# Fitting an antibody to a Hymenobacter T9SS sorting domain

How can a binder cover exposed hydrophobic side chains while accommodating the charged groups beside them? This site on a T9SS type A sorting domain-containing protein from Hymenobacter sets phenylalanine and leucine among arginines on its strands, next to a loop with accessible backbone groups.

Target sequence: MALDSVSVYPNPAHIRATVAVPAVVGTTRATITLFDAQGTVVFEQPVSLLAGGSTAEVPLLGRAPGLYRVQVVAGGQRVARTLRVE

Starting antibody Fv: VH: QVQLVQSGGGVVQPRRSLRLSCAASGFTFSKTRMHWVRQAPGKGLEWVAVIGVGEGNKYYADSVKGRFTVSRDNSKNTLYLQMNSLRAEDTSVYYCARVNTDSKDPSDYIDTLDTWGQGTLVTVSS VL: QPVLTQPPSASGSPGQRVTISCSGSSSDVDIDFVNWYQQLPGTAPKLLIYSNDKRLSGVPDRFSGSKSGTSASLAISGLQSEDEAVYYCAALDENIPFGVVFGGGTKLTVL

The predicted pose of the binder on its target:
């Protein structure tokens, strides 16, 4: 699955995290969603996917410390990654 | 005391429907993520579904997606699983479970199923 | 389907120590946060260990959890006959937000 190589760094993070999204054949858009531990969407951003992949920033400053889930959806594929916020 | 009491199981024919209920008490149900987990006879645990507190917070295992719907009624402190187009392989004991909300460590809220219902047997058989 | 792998069985004598392993692919599961459940015959699962090594209140301290790399372990020391049960590890799915993946279970026999 192309999205298997999605990475989120740094992890743990404090003020922001970077989500690296690989190229997905036939797809020019992705959506990045940040969930808190309760399952509430606290940030969501569309990202344009380039032929070489794309990166996006997730702002974290002011968010409560703890575990969050980062979801990336592109081209009918979905992955989720755990992000520790400090 | 935190408690989950289940009802609604039984024997049904294939392609029919059944709704399971899970009545909650002793905690703030409306702020708690809830799960369904099933166990086929003689087999291990299989995660089925989760419902959170916010909009768009329902997710399903691939084996039930499109056929099962999780829902909740916060005014009745009750979790539901609507099971449609039932198949023989859906035969299982179905458990409801809550995510632990009493932890002092924020990382403990994300997938910690600290309280389970007693289980409800669903048998799909012709 | 995401997989957490456990040995199908384990055994020990009263008073001994037994360990149960749990491993998974990092592309399938978040092995950094493993929970352990006990299922006594005919009963619902019961949480023992969460976040790799934290005991739920009321769980005897002879149950302990640990993690090394992509592998987690449950250890039971001072083994007692009532510990005879099936033990499951669990972790978050890396493809479904808040989806949970269970191991296949380890049947522990006390000899």
């Amino acid at each position: 699955m192309a999205l298997d190589s999605v990475s989120v760094y740094p992890n743990p993070a404090h003020i922001r995290a970077t989500v690296a999204v690989p190229a997905v054949v036939g797809t020019t858009r992705a959506t990045i969603t940040l969930f808190d531990a309760q399952g509430t969407v606290v940030f969501e951003q569309p990202v344009s996917l380039l032929a070489g992949g794309s990166t996006a920033e997730v702002p974290l400053l002011g968010r409560a410390p703890g575990l969050y889930r980062v979801q990336v959806v592109a081209g009918g594929q979905r992955v989720a990654r755990t992000l520790r916020v400090e | 005391q935190v408690q989950l009491v289940q009802s609604g199981g039984g024997v049904v024919q294939p392609r029919r429907s059944l709704r399971l209920s899970c009545a909650a008490s002793g905690f703030t149900f409306s702020k708690t993520r809830m799960h369904w987990v099933r166990q086929a006879p003689g087999k291990g645990l299989e995660w089925v579904a989760v419902i959170g507190v916010g909009e768009g917070n329902k997710y399903y295992a691939d084996s039930v997606k499109g056929r099962f719907t999780v829902s909740r009624d916060n005014s009745k402190n009750t979790l539901y699983l609507q099971m449609n187009s039932l198949r023989a392989e859906d035969t299982s004991v179905y458990y409801c479970a809550r995510v632990n909300t009493d932890s002092k460590d924020p990382s403990d809220y994300i997938d910690t199923l600290d309280t389970w219902g007693q289980g409800t047997l669903v048998t799909v058989s012709s | 389907q995401p997989v957490l792998t456990q040995p199908p069985s384990a055994s020990g004598s009263p008073g001994q120590r037994v360990t149960i392993s749990c491993s998974g692919s990092s592309s399938d599961v978040d092995i950094d946060f493993v929970n352990w459940y006990q299922q006594l015959p005919g009963t619902a699962p019961k949480l023992l260990i969460y976040s790799n090594d934290k005991r739920l209140s009321g769980v005897p301290d002879r149950f302990s959890g640990s993690k090394s790399g992509t592998s987690a372990s449950l250890a039971i020391s001072g083994l007692q006959s009532e510990d005879e049960a099936v033990y499951y590890c669990a972790a978050l799915d890396e493809n479904i937000p808040f989806g949970v993946v269970f191991g296949g279970g380890t049947k522990l026999t006390v000899l």

Numbering is sequential along each chain. All structures, and all verdicts on whether binding strengthens, weakens or holds, are computed rather than measured. Each candidate is built from and compared with the baseline, the best design so far.

## Light-chain p.Asn95Ile and p.Phe98Ala

Problem: In CDR-L3, the Asn95 backbone hydrogen-bonds to target Arg78, while Phe98 lies against target Phe35, Gly39 and Arg69. What happens with isoleucine and alanine in their places?

Solution: Predicted affinity falls sharply, and the baseline stays. The candidate cannot be placed reliably on the target. Losing the aromatic ring is a plausible cause, although the two substitutions are not separated.

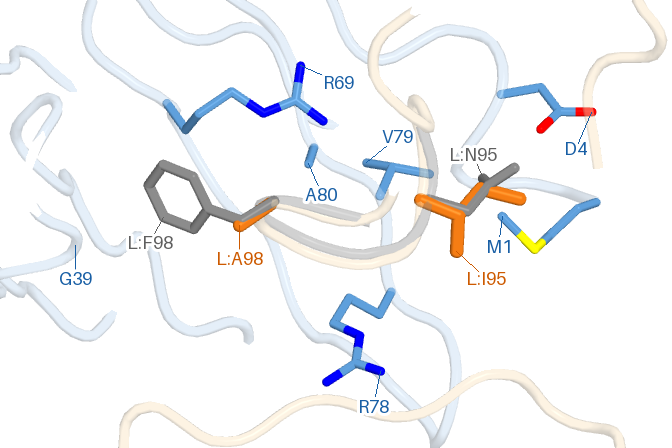
Light-chain p.Asn95Ile and p.Phe98Ala are overlaid on the earlier pose, with old side chains gray, new ones orange and target residues, including Gly39, Arg69 and Arg78, blue. These views use one predicted model apiece and draw its polar contacts as dashes; some don't hold up in repeat predictions, and the text doesn't count them.

## Heavy-chain p.Tyr59Thr

Problem: Tyr59 in CDR-H2 rests against target Arg78. How does a smaller hydroxyl-bearing residue compare?

Solution: Threonine is expected to hurt and is dropped. It only grazes Arg78, probably lacking the ring's reach. Target Arg69 gains a salt bridge with light-chain Glu94 but loses packing with heavy-chain Ile110.

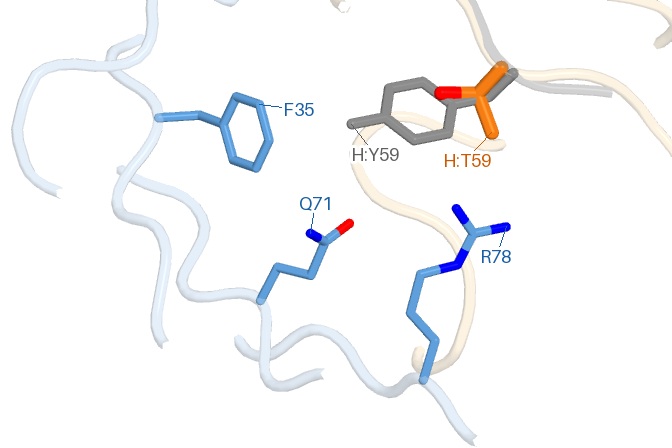
Heavy-chain p.Tyr59Thr appears beside target Phe35, Gln71 and Arg78.

## Heavy-chain p.Arg33Ala and p.Tyr59His

Problem: Arg33 in CDR-H1 hydrogen-bonds to the backbone of target Ala37, and Tyr59 contacts target Arg78. What do alanine and histidine do here?

Solution: The pair is expected to hurt badly and is discarded. No dependable pose emerges. Alanine cannot supply arginine's hydrogen bond and histidine offers a smaller ring, so either could contribute.

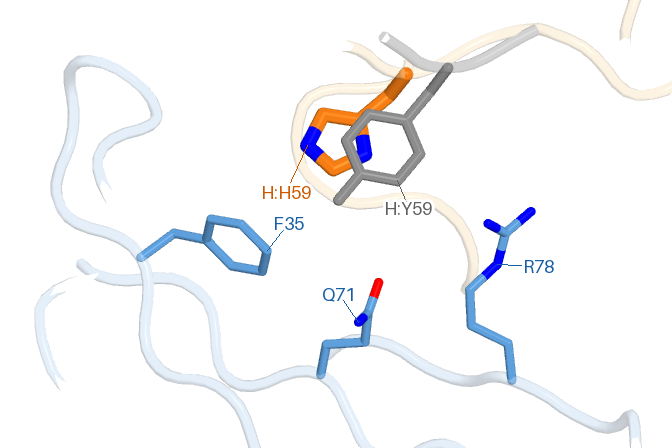
Heavy-chain p.Tyr59His is shown with target Phe35, Gln71 and Arg78.

## Light-chain p.Phe33Tyr

Problem: Phe33 in CDR-L1 sits against target Leu67 and Thr82. What follows from adding a hydroxyl?

Solution: Predicted affinity rises, and this candidate becomes the baseline. Tyrosine touches the same residues, so the contacts do not explain the gain. Its hydroxyl may suit the polar surroundings while the ring preserves packing.

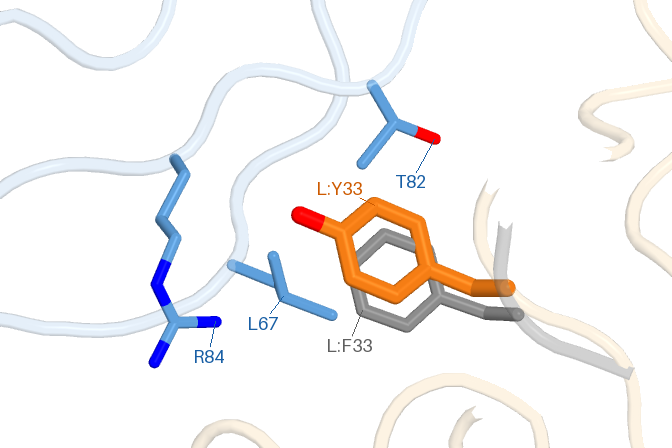
Target Leu67, Thr82 and Arg84 accompany light-chain p.Phe33Tyr.

## Heavy-chain p.Tyr59Val

Problem: Valine replaces the CDR-H2 tyrosine that meets target Arg78. How does a compact hydrophobic side chain fare?

Solution: Predicted affinity falls steeply, so tyrosine stays. Valine makes no lasting contact. Heavy-chain Asn57 gains packing with target Phe35, but heavy-chain Ile110 loses target Ala37 and light-chain Pro97 loses Arg78. Like threonine, valine seems too short.

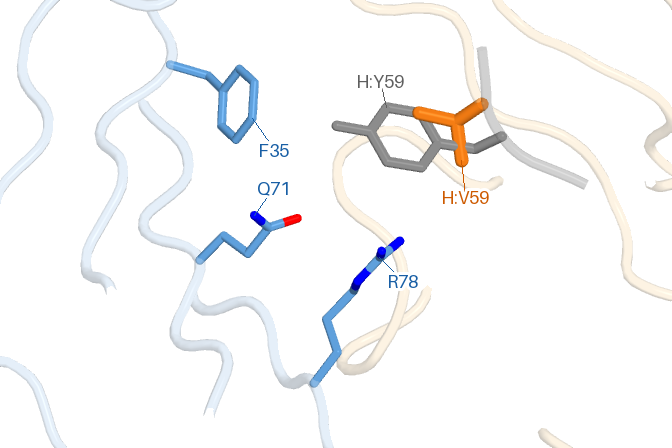
Heavy-chain p.Tyr59Val is drawn with target Phe35, Gln71 and Arg78.

## Heavy-chain p.Pro106Glu and light-chain p.Asn95Asp

Problem: Pro106 in CDR-H3 has no stable target contact, and Asn95 in CDR-L3 bonds to target Arg78 through its backbone. What is the effect of two added carboxylates?

Solution: They are expected to hurt and are not kept. Glu106 only brushes target Ala37 and Gln38, while heavy-chain Ser107 and Ile110 lose some packing. Asp95 retains the backbone bond but sits near target Asp4, suggesting local repulsion even on this arginine-rich surface.

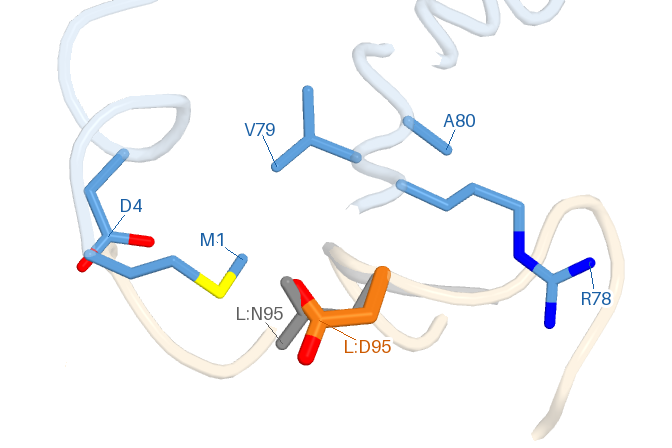
Light-chain p.Asn95Asp appears with target Met1, Asp4 and Arg78.

## Heavy-chain p.Pro106Asn

Problem: Pro106 in CDR-H3 lacks a steady partner. What changes with a neutral amide?

Solution: Predicted affinity holds about level, and the baseline stands. Asn106 hydrogen-bonds to the backbones of target Ala37 and Leu67 and lies against Ala37 and Tyr68. Heavy-chain Asp108 gains a salt bridge to target Arg84, while heavy-chain Ser107 loses Leu67. That loss, or the cost of stripping water from the amide, may offset the new bonds.

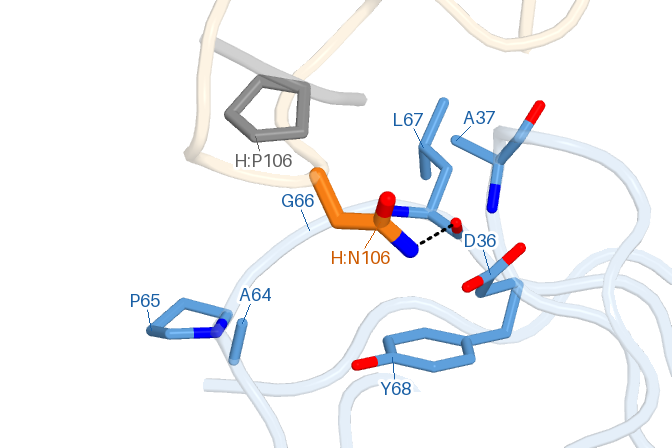
Heavy-chain p.Pro106Asn is shown among target Ala37, Leu67 and Tyr68.

## Light-chain p.Tyr33Trp

Problem: Tyr33 in CDR-L1 covers target Leu67 and Thr82. How does a larger aromatic compare?

Solution: Tryptophan is expected to hurt greatly, so tyrosine remains. The indole keeps Leu67 but meets target Arg84 in place of Thr82. Its bulk may fit this patch less well than a single ring.

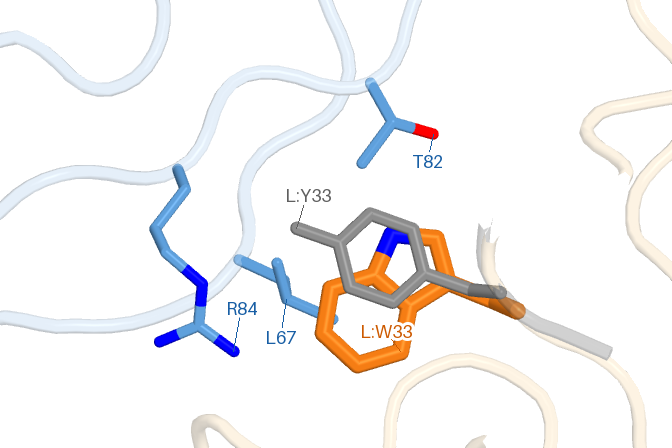
Light-chain p.Tyr33Trp appears beside target Leu67, Thr82 and Arg84.

## Heavy-chain p.Pro106Gly and light-chain p.Tyr33Phe

Problem: Glycine replaces the noncontacting CDR-H3 proline, and the CDR-L1 ring on target Leu67 and Thr82 returns to phenylalanine. Where does this candidate land?

Solution: Predicted affinity falls, and neither substitution is kept. Gly106 finds no stable partner, Phe33 keeps both contacts, and heavy-chain Asp108 gains a salt bridge to target Arg84. These contacts do not explain the decline, though it agrees with the earlier preference for tyrosine. Glycine's flexibility may also contribute.

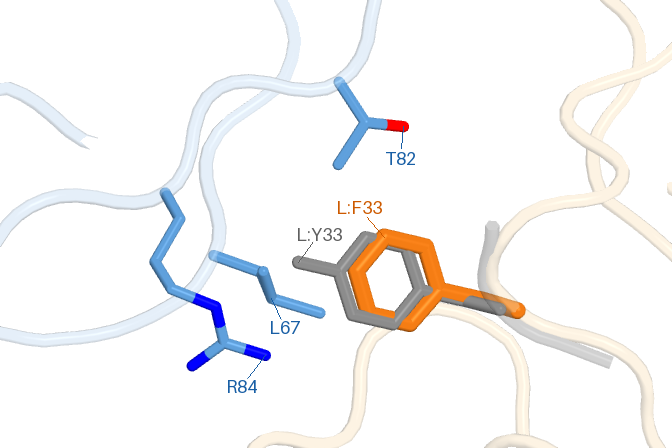
Target Leu67, Thr82 and Arg84 are drawn with light-chain p.Tyr33Phe.

## Light-chain p.Asn95Gly

Problem: Asn95 in CDR-L3 makes a backbone hydrogen bond to target Arg78. What happens without its side chain?

Solution: Little change in binding is expected, and the baseline stays. Glycine preserves the bond, suggesting that the amide is dispensable. Light-chain Ile96 gains a backbone bond to target Arg69, while other binder residues lose contacts with target Leu67, Arg78 and Arg81.

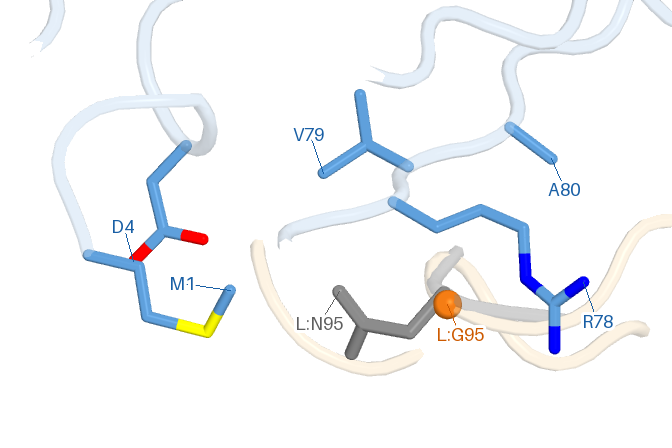
Light-chain p.Asn95Gly is shown with target Asp4, Arg78 and Val79.

## Light-chain p.Asp93Tyr

Problem: The backbone of Asp93 in CDR-L3 hydrogen-bonds to target Arg69. What does exchanging acid for aromatic do?

Solution: The substitution is expected to hurt and is set aside. The Arg69 bond survives, but light-chain Glu94 and Asn95 lose their backbone bonds to target Arg81 and Arg78. The bulky ring may disturb the loop, outweighing any relief as heavy-chain Lys65 and the like-charged Arg78 separate.

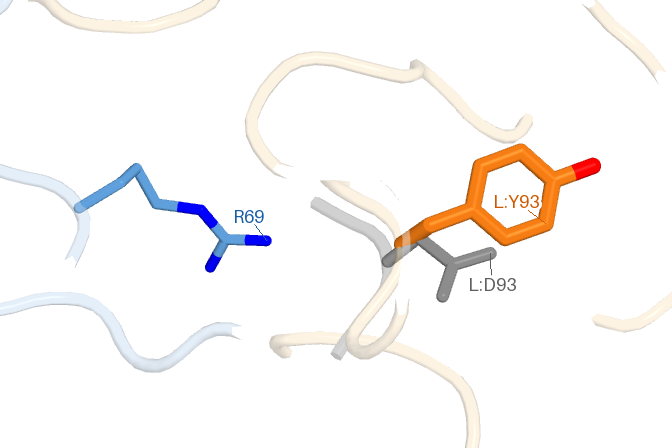
Light-chain p.Asp93Tyr appears next to target Arg69.

## Heavy-chain p.Ser107Thr and light-chain p.Phe98Leu

Problem: Ser107 in CDR-H3 contacts target Gly66 and Leu67, and Phe98 in CDR-L3 contacts target Phe35, Gly39 and Arg69. How do threonine and leucine compare?

Solution: Predicted affinity falls a long way, and the pair is dropped. Thr107 merely skims Leu67, and Leu98 retains only Gly39. Other CDR-L3 contacts with target Ala80 and Arg81 are lost. Leucine probably cannot replace the broad ring, although threonine may share responsibility.

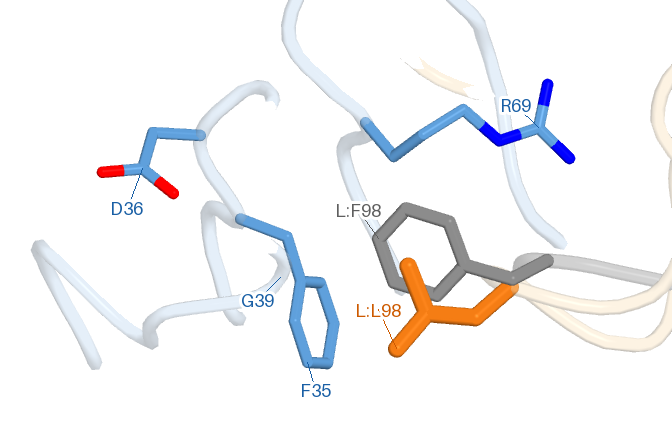
Light-chain p.Phe98Leu is drawn with target Phe35, Gly39 and Arg69.

## Heavy-chain p.Pro106Phe

Problem: An aromatic ring replaces Pro106, which makes no persistent contact from CDR-H3. What is the outcome?

Solution: Predicted affinity is essentially unchanged, so proline stays. Phenylalanine also finds no steady partner, and its hydrophobic surface presumably goes unused.

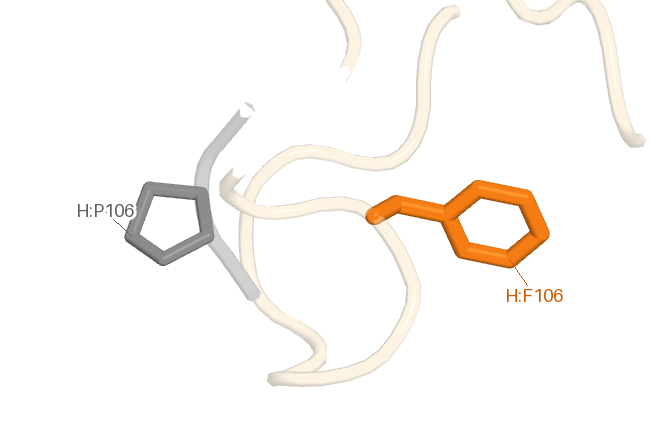
Heavy-chain p.Pro106Phe is shown with the old binder overlaid on the new pose and no target residue near enough to draw.

## Heavy-chain p.Ile110Glu and light-chain p.Pro97Thr

Problem: Ile110 in CDR-H3 nestles against target Ala37, Leu67, Tyr68 and Arg69. Pro97 in CDR-L3 touches target Phe35, Gln71, Arg78 and Ala80, and its backbone bonds to Arg69. What do polar replacements bring?

Solution: Together they are expected to hurt, leaving the baseline in place. Glu110 keeps Ala37 and Leu67 and bonds to the Leu67 backbone. Thr97 keeps Phe35 and the Arg69 bond and hydrogen-bonds to Gln71. Backbone bonds form elsewhere, but heavy-chain Ser107 and light-chain Tyr33 lose Leu67. The added bonds apparently fail to repay the lost packing.

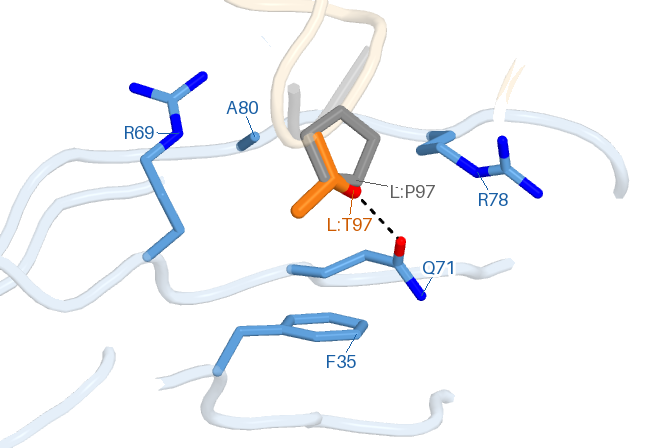
Light-chain p.Pro97Thr appears among target Phe35, Arg69 and Gln71.

## Heavy-chain p.Asn57Ser and light-chain p.Ser27Ala

Problem: In this baseline, Asn57 in CDR-H2 grazes target Gly39, and Ser27 in CDR-L1 grazes target Asp4. What does trimming both do?

Solution: The expected effect is about neutral, and neither is adopted. Ser57 still brushes Gly39, Ala27 has no lasting contact, and heavy-chain Ile110 loses target Ala37. Both original side chains probably contribute little.

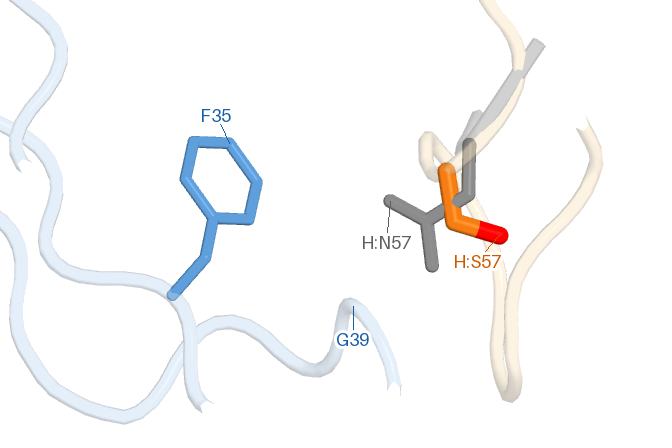
Target Phe35 and Gly39 accompany heavy-chain p.Asn57Ser.

## Light-chain p.Asn95Tyr and p.Ile96Asn

Problem: In CDR-L3, the Asn95 backbone bonds to target Arg78, and Ile96 lightly touches target Arg69, Arg78 and Ala80. How do tyrosine and asparagine fare?

Solution: Predicted affinity hardly moves, and the baseline is retained. Tyr95 keeps the backbone bond, lies against target Met1 and Val79 and hydrogen-bonds to target Asp4. Asn96 bonds to Arg78 and, through its backbone, Arg69, while heavy-chain Tyr59 bonds to target Gln71. However, light-chain Pro97 loses Arg78 and Ala80, which may cancel these gains.

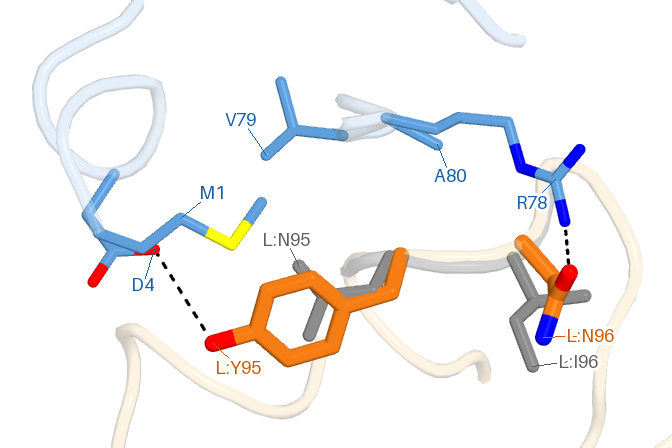
Light-chain p.Asn95Tyr and p.Ile96Asn are drawn with target Met1, Asp4, Arg78 and Val79.

## Heavy-chain p.Gly52Ala and light-chain p.Glu94Gln

Problem: Gly52 in CDR-H2 has no stable contact. Glu94 in CDR-L3 forms a salt bridge with target Arg81, and its backbone bonds to target Ala80 and Arg81. What follows from adding a methyl and removing a charge?

Solution: The pair is expected to help and enters the baseline. Ala52 settles against target Gly39. Gln94 gives up Arg81, keeps the Ala80 bond and hydrogen-bonds to target Arg69. Heavy-chain Arg33 and Pro106 gain contacts with target Gln38 and Pro65, respectively. The methyl may fill a gap and the amide may compensate for the salt bridge, but neither can be credited alone.

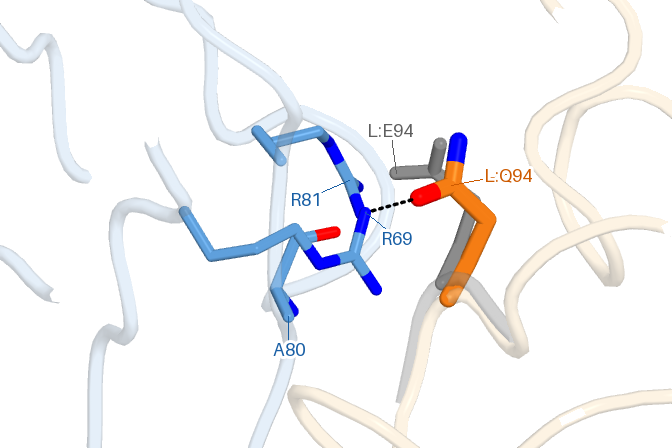
Light-chain p.Glu94Gln is shown with target Arg69, Ala80 and Arg81.

## Heavy-chain p.Pro106Asn and light-chain p.Asp93Ala

Problem: Pro106 in CDR-H3 now rests on target Pro65 and Gly66, and the backbone of Asp93 in CDR-L3 bonds to target Arg69. What do asparagine and alanine do in this setting?

Solution: Predicted affinity rises, and both substitutions are carried forward. Asn106 has no steady contact, and Ala93 keeps the backbone bond. Heavy-chain Asp108 gains a salt bridge to target Arg84 and light-chain Ile96 a backbone bond to Arg69, while heavy-chain Arg33 loses target Gln38 and light-chain Pro97 loses target Arg78. The salt bridge also appears in candidates that do not improve, so it is unlikely to be the whole explanation. Alanine may let CDR-L3 settle where tyrosine does not, but its effect is not isolated.

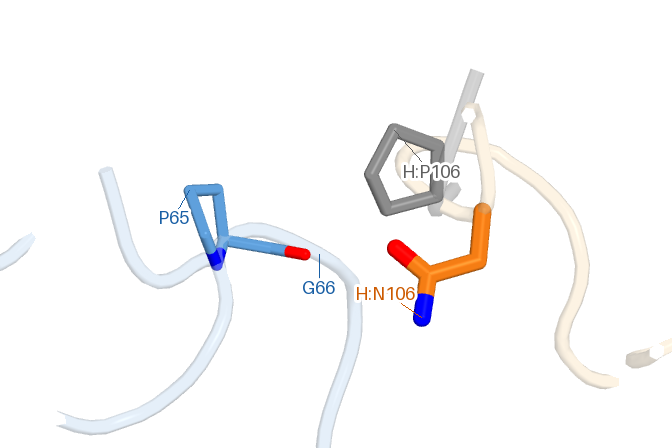
Heavy-chain p.Pro106Asn appears beside target Pro65 and Gly66.

## The resulting design

The best design combines heavy-chain p.Gly52Ala and p.Pro106Asn with light-chain p.Phe33Tyr, p.Asp93Ala and p.Glu94Gln. Its predicted affinity is far above that of the start, and its interface is modelled with confidence.

Final sequence: VH: QVQLVQSGGGVVQPRRSLRLSCAASGFTFSKTRMHWVRQAPGKGLEWVAVIAVGEGNKYYADSVKGRFTVSRDNSKNTLYLQMNSLRAEDTSVYYCARVNTDSKDNSDYIDTLDTWGQGTLVTVSS VL: QPVLTQPPSASGSPGQRVTISCSGSSSDVDIDYVNWYQQLPGTAPKLLIYSNDKRLSGVPDRFSGSKSGTSASLAISGLQSEDEAVYYCAALAQNIPFGVVFGGGTKLTVL

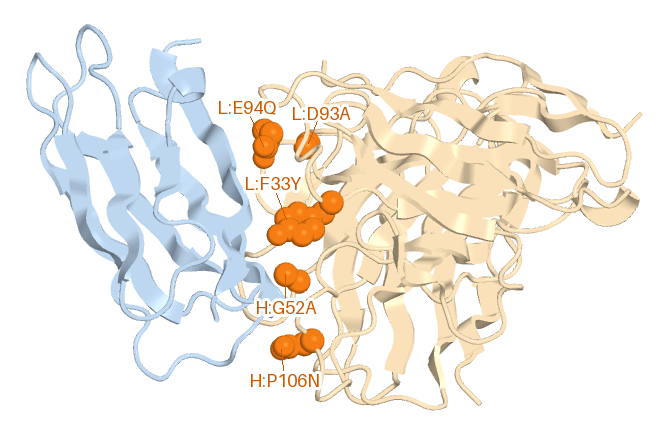
The whole complex shows the target in pale blue and the binder in pale orange, with side chains that differ from the start as orange spheres.

## What this target wants from a binder

The predictions favor a nonpolar center: light-chain Pro97 and Phe98 against target Phe35, and heavy-chain Ile110 across target Ala37, Leu67, Tyr68 and Arg69. That evidence comes from paired substitutions. Single substitutions favor tyrosine at light-chain 33, which covers target Leu67 and Thr82 and, in the final model, hydrogen-bonds to target Arg84. They also favor tyrosine over short branched residues at heavy-chain 59, although it is not among the final contacts.

Around this center, the favored design holds the target's Ala37 to Gly39 loop with heavy-chain Arg33, a small Ala52, Val53, Asn57 and Thr101, and pairs heavy-chain Asp108 with target Arg84. It meets target Arg69 with the CDR-L3 backbone and a neutral light-chain Gln94, beside a small Ala93. Heavy-chain 106 and light-chain 95 tolerate several neutral side chains.

The predictions discourage shrinking light-chain Phe98, making the center polar, and placing tryptophan at light-chain 33, tyrosine at light-chain 93 or an acid near target Asp4. On this surface, they favor preserving close packing over simply adding hydrogen bonds or negative charge.